# Binder design against a Paenibacillus MarR family regulator

The target was a MarR family winged helix-turn-helix transcriptional regulator from Paenibacillus. Its site was mostly helical, with aromatic and aliphatic side chains set among charged ones.

Target sequence: MAIDQEILEVSNMFRLLMKKASQDWNRGACKMNLTFPQFQILYSLNSRGSLKVSELADTLNLTSAAITGLTDKLCSQNYAERERATDDRRVVYVSITEEGVNAIDAVKETYRAMIERLFDQLSKEDIQHLRRIFAQMLVNIDN

Starting 76-residue minibinder: DRIKERYERMKEQISAAIERLDKAEENPKVRRARTLAKILVDEVDFAELMGLDDEAAEELLSRTASEFREVLRSMQ

The two are predicted to dock like this:
């Protein structure tokens, strides 16, 4: 299979970008002891209310086992809690706590600073192109 | 308060469409529409979480409504 050289170059840049963005997040959010996936879980719970592990897994495109591990850690930090459904004991819901809401608020400024720096020097037109391109790539992955 | 209602209404509309697409017969158009609709509802959720001011929220919701209509049209 022949792969376009430019595609390989951009693909490597994307990999480096994601690595560096993750490192930047970890530096800024460490005081709340939240990784980016944990923040995403809390943000989902805050906006949608109590959710099943399967719903969180679908939302974050992670396995149920990964979500279970992440929610275990959030519960140990008192940012989330679990409850079994009354009509089906095998169904477990996760919900955000008041401390979890406060943790989201504390890291929002970190996130804003990170994305402002990341998109600095990009025109509005550039950002619109990125939005279109990323949407197409997400469609391609889901095929 | 009016913005909060618009966020909720937009999320309800998009989520209902996703639910219908989840039940539809799988094909490339359905998969594309579902992915695009999920992107839109995630953007609305995140905008609400980040607390956009009313002007920015109105602009985002207007654009989301337009893009959502395009997603629905693409399945015709």

A script chose the swaps, applying each round to the best design so far. All structures and binding changes here are computational predictions, not experimental observations.

## The far end of helix 2

Round 1 tried L49D, and the modelled interaction got much weaker. Binder L49 had rested against target Y43, with a backbone hydrogen bond to target K108. The variant could not be placed reliably, probably because a carboxylate is costly to bury against an aromatic ring.

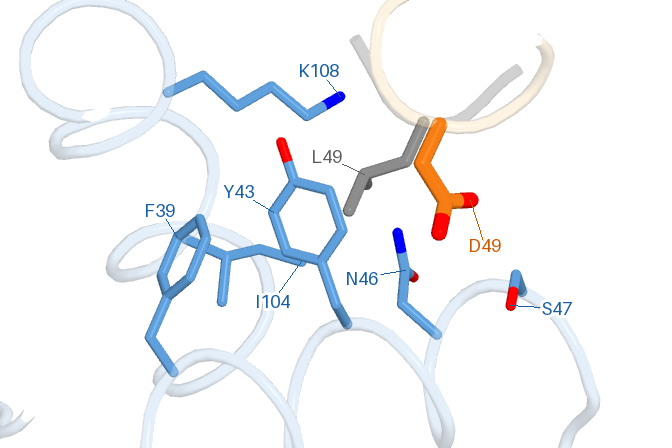
L49D, with the old side chain gray, the new one orange, and target residues including F39, Y43 and K108 blue. Only one of the repeated predictions is pictured each time, with dashes for its possible hydrogen bonds; the text counts only contacts that most of the models share.

Round 2 combined D45R, L49N and R63E, which were computed to be highly unfavorable. No dependable binding arrangement emerged. Losing the leucine beside target Y43 may again have mattered, but the accompanying charge reversals prevented a clean reading.

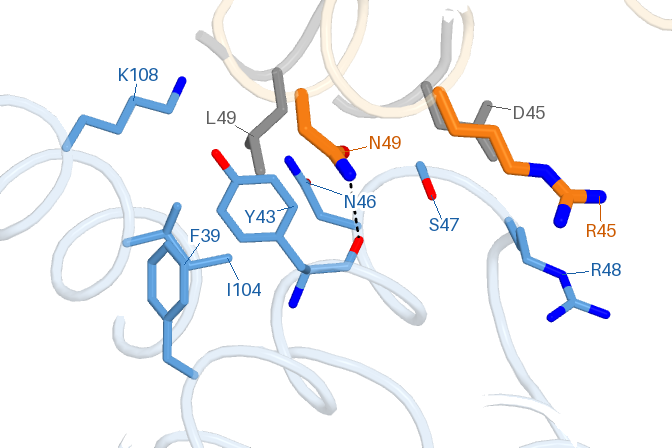
L49N and D45R near target Y43, S47, R48 and K108.

In round 3, F46I, L49Y and E67L left the modelled interaction about level. Binder Y49 reached target F39, Y43, I104 and K108 and hydrogen-bonded to the I104 backbone. However, binder I46 only grazed target Y43 and Y111, and position 67 lost its salt bridge to target R131. Gains and losses may have cancelled.

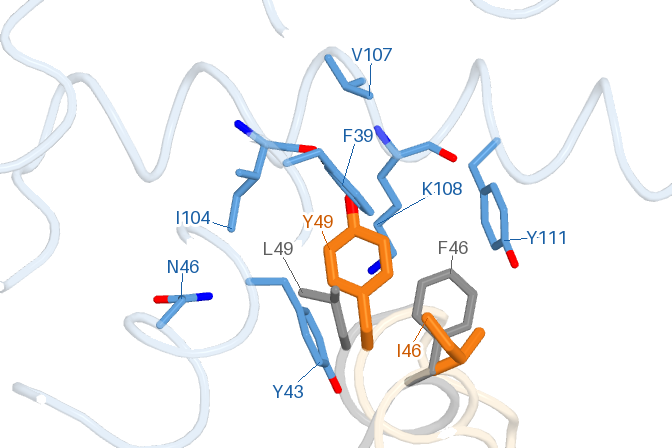
L49Y and F46I among target F39, Y43, I104, K108 and Y111.

M50A, in round 4, weakened the modelled interaction. Methionine had lain against target K108, Y111 and R112, whereas alanine kept only the backbone hydrogen bond to R112. The longer side chain probably helped by covering the ring and the nonpolar stems of the basic residues.

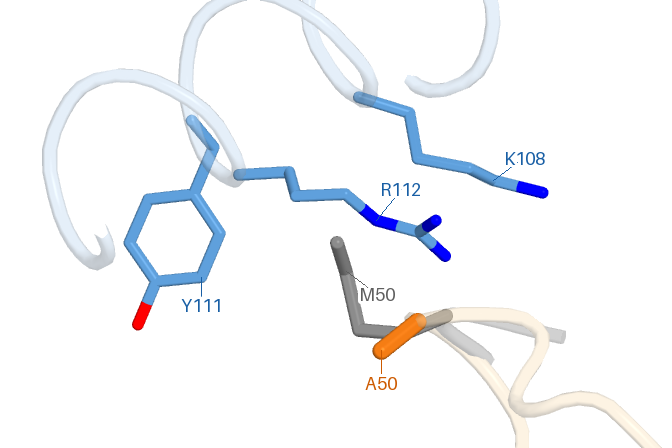
M50A beside target K108, Y111 and R112.

Round 5 tried L49W, and the modelled interaction got stronger. Tryptophan retained leucine's contacts and also packed against target F39 and K108, suggesting that its broad ring covered this patch better. Binder D45 gained a hydrogen bond to target Y43. The swap was carried forward.

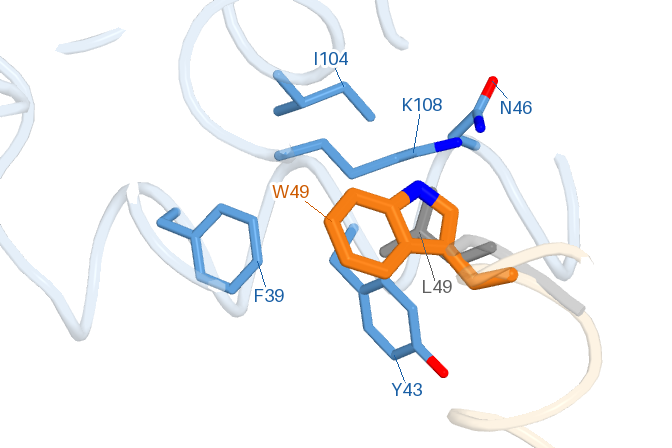
L49W among target F39, Y43, I104 and K108.

## Along helix 2 and across to helix 1

With T35Q, D45W and R63W in round 6, the modelled interaction became much weaker, and the binder's placement was uncertain. Binder T35 had hydrogen-bonded to target D142 beside L138 and V139, while binder D45 and R63 had touched target Y43 and R131, respectively. Any of the bulkier replacements might have crowded the interface.

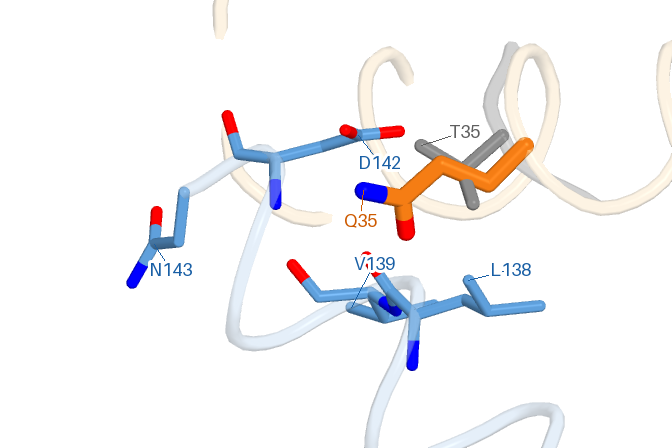
T35Q laid onto the earlier design's pose, near target L138, V139 and D142.

Round 7's swap, K11M, was computed to be highly unfavorable. Binder K11 had made no consistent contact with the target, yet the variant lacked a reliable docking position. The contacts did not explain this.

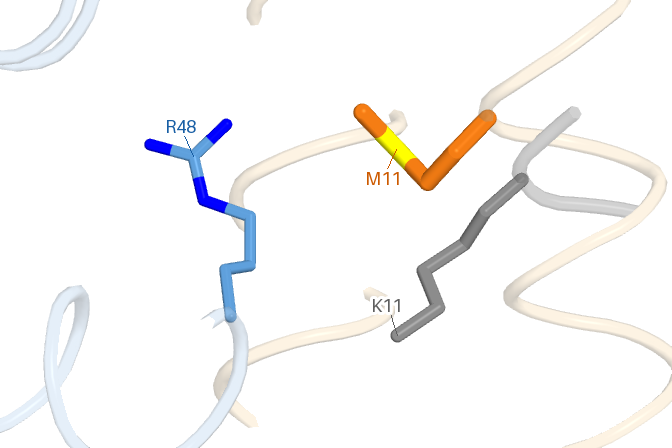
K11M near target R48.

Round 8 introduced R32Q, L36N and E43P, and the modelled interaction weakened sharply, leaving no well-defined complex. Binder R32 and L36 had covered target V139, and binder E43 had paired with target R131. Proline may also have distorted helix 2, though no swap was isolated.

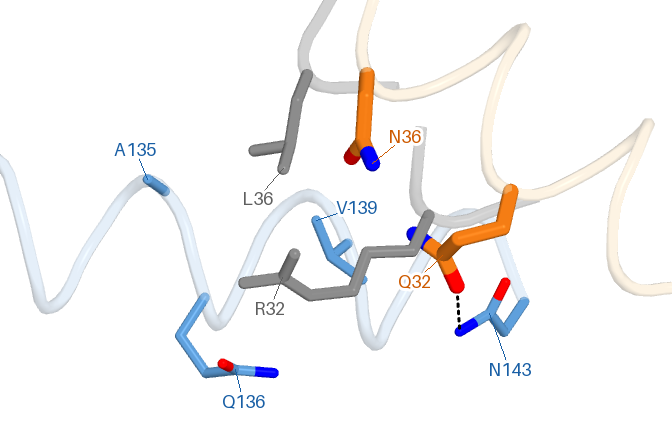
R32Q and L36N near target A135, Q136 and V139.

E48A, in round 9, was computed to be roughly neutral and was not kept. Neither side chain engaged the target consistently.

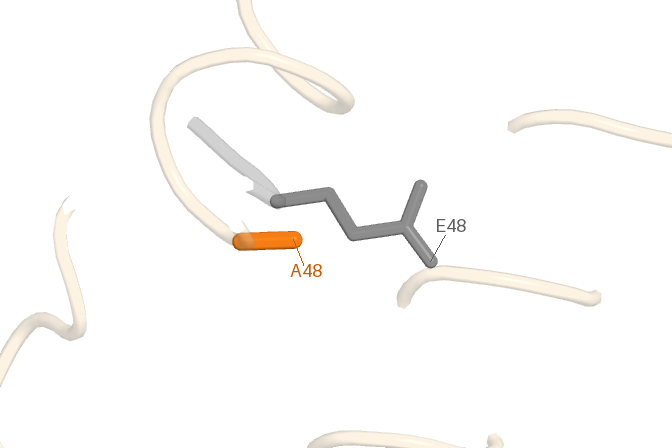
E48A, with no target residue close enough to draw.

Round 10 combined K11M, D42Q and E48A, which were computed to be favorable. None of these positions had held a steady contact. Now binder M11 lay against target R48, binder Q42 brushed target Q40 and T59 through N61, and binder A48 grazed target S47. Binder K38 gained a hydrogen bond to target N61, while binder D45 and F46 lost theirs to target Y43.

All three swaps were carried forward. Given rounds 7 and 9, the gain apparently needed D42Q or the combination, but D42Q was never tried alone.

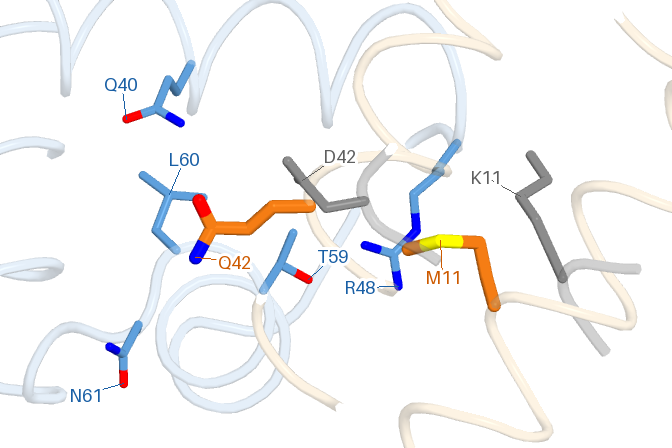
D42Q and K11M near target Q40, R48, T59 and N61.

In round 11, E43Y made the modelled interaction much weaker. The salt bridge to target R131 disappeared, and the tyrosine found no lasting partner. Binder D45 gained a salt bridge to target R48, which apparently could not compensate.

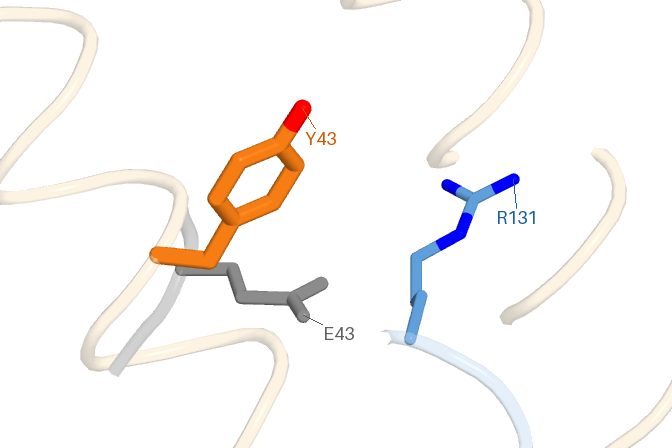
E43Y beside target R131.

A48L was computed to be unfavorable in round 12. Alanine had lightly touched target S47, whereas leucine made no steady contact. Amid other shifts, binder D45 lost its hold on target S44, suggesting that the added bulk altered how the helix sat.

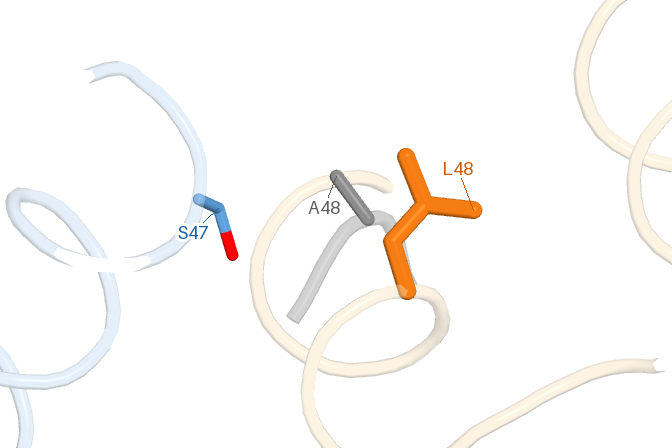
A48L near target S47.

Round 13 tried W49F, and the modelled interaction got much weaker. Tryptophan had spanned target F39, Y43, N46, I104 and K108; with phenylalanine, the binder had no trustworthy placement. Reduced coverage may have contributed, but size alone could not explain this, since the starting design had docked with leucine.

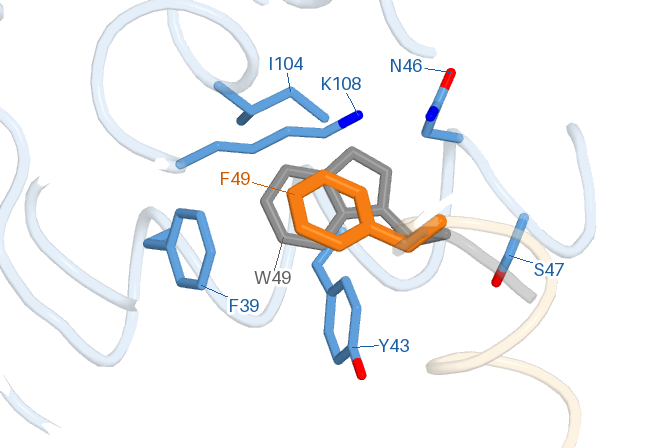
W49F among target F39, Y43, N46, I104 and K108.

## The polar flanks and neighboring aromatics

D45E, in round 14, left the modelled interaction essentially unchanged and was not kept. Glutamate preserved contacts with target Y43 and S44, adding a salt bridge to target R48 and a backbone hydrogen bond to target S47. Lost packing on target T59, and between binder K38 and target N61, may have offset these gains.

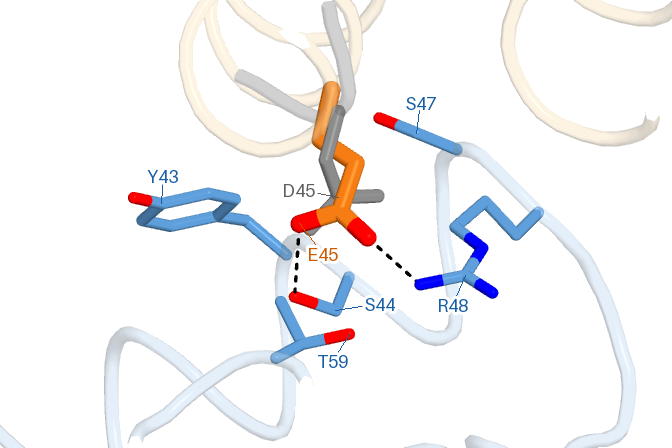
D45E among target Y43, S44, S47, R48 and T59.

Round 15's E67R was computed to be about neutral and was set aside. The salt bridge to target R131 gave way to packing between like charges, while binder R63 no longer sat close to that arginine. This bridge seemed more dispensable than the one from binder E43.

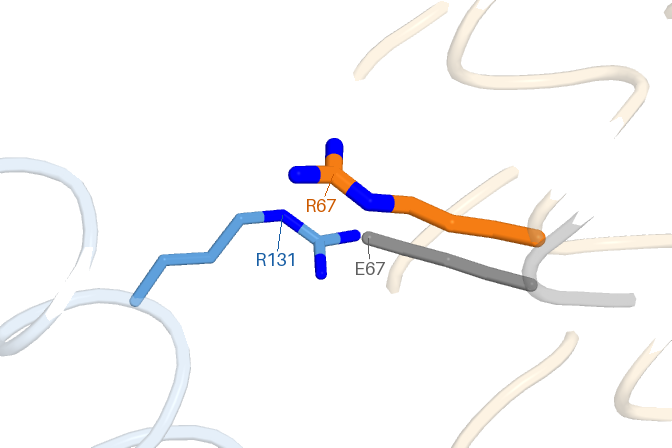
E67R beside target R131.

With D22R in round 16, the modelled interaction stayed about the same, so the best design so far stood. A like-charge approach to target D58 became a salt bridge. Such pairs often add little when exposed to water, which may have applied here.

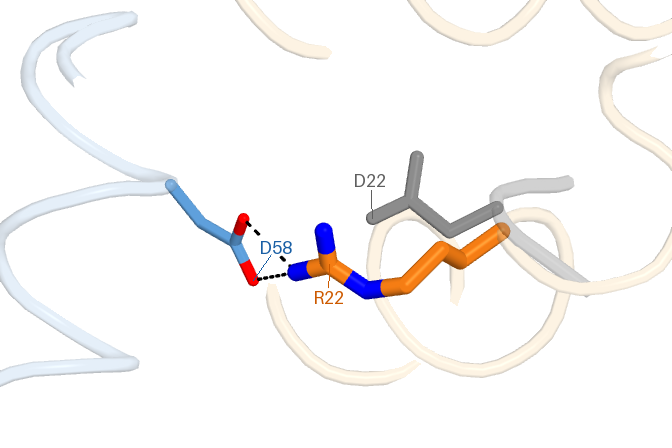
D22R beside target D58.

In round 17, D45T strengthened the modelled interaction and was carried forward. Threonine kept packing on target Y43 and S44, exchanged target T59 for R48, and traded the hydrogen bond to target S44 for a backbone one to S47. Binder M11 and S15 gained contacts with target S47 and R48, respectively. D45E had produced similar shifts without benefit, so threonine's compact, uncharged side chain may have made the difference.

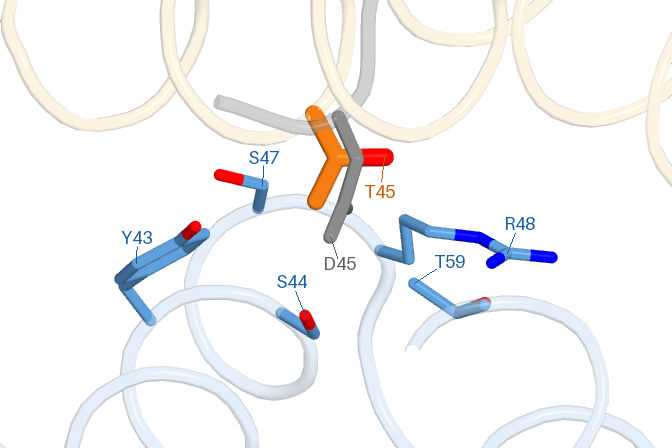
D45T among target Y43, S44, S47, R48 and T59.

Round 18 combined M11Q, T35A and T45Y, and the modelled interaction got much weaker. Binder Q11 lost hold of target S47 and R48. Binder A35 kept target V139 but lost L138 and the hydrogen bond to D142. Binder Y45 touched target Y43 and S47 but no longer S44 or R48. Any of these losses could have contributed.

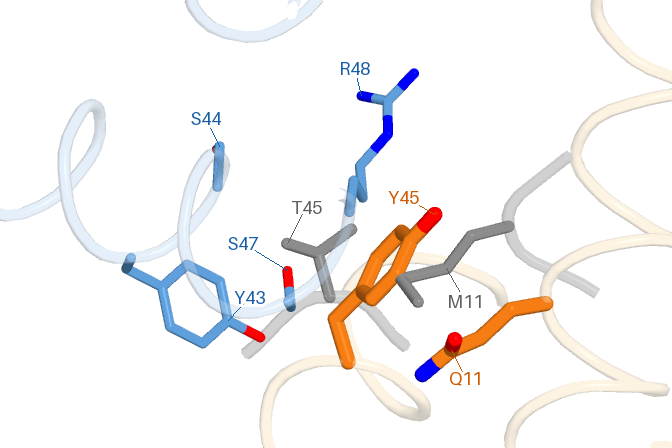
T45Y and M11Q near target Y43, S44, S47 and R48.

D22N, F46V and E59N, in round 19, were computed to be highly unfavorable. Binder V46 reached target Y43 but not Y111, and neither new asparagine held a contact. Losing the aromatic ring was a plausible but unisolated cause, and binder W49 and M50 did pick up contact with target Y111.

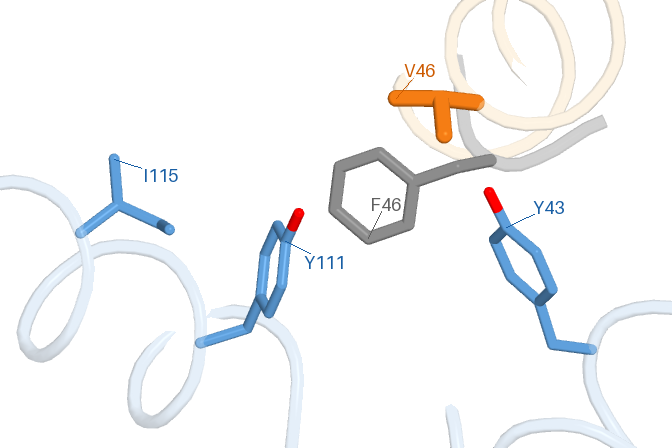
F46V near target Y43, Y111 and I115.

## The whole interface

The best design overall came from round 17 and carried K11M, D42Q, D45T, E48A and L49W. Its modelled interaction was much stronger than that of the starting design, and its interface was predicted with confidence.

Final sequence: DRIKERYERMMEQISAAIERLDKAEENPKVRRARTLAKILVQEVTFAAWMGLDDEAAEELLSRTASEFREVLRSMQ

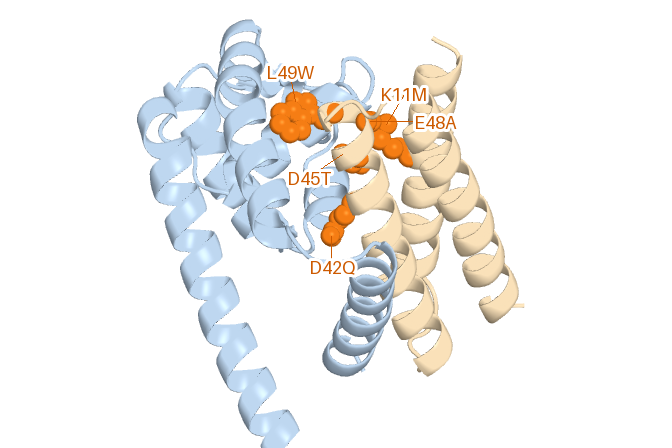
The final complex, with the target pale blue, the binder pale orange, and side chains differing from the start as orange spheres.

The predictions favored an interface carried by binder helix 2. The clearest preferences were tryptophan at 49 against target F39, Y43, I104 and K108, methionine's long side chain at 50 against target K108 and R112, and glutamate at 43 opposite target R131. Small residues suited the target's S44 to R48 stretch, with threonine at binder position 45 and alanine at 48.

Evidence from combined swaps was less direct. It supported binder F46 against target Y43 and Y111, binder T35 and L36 around target V139, and binder M11 together with Q42, facing target R48 and T59, respectively.

The predictions argued against aspartate or phenylalanine at binder position 49, trimming 50 to alanine, leucine at 48 and losing the acid at 43. New salt bridges from binder positions 22 and 45 brought no clear computed gain.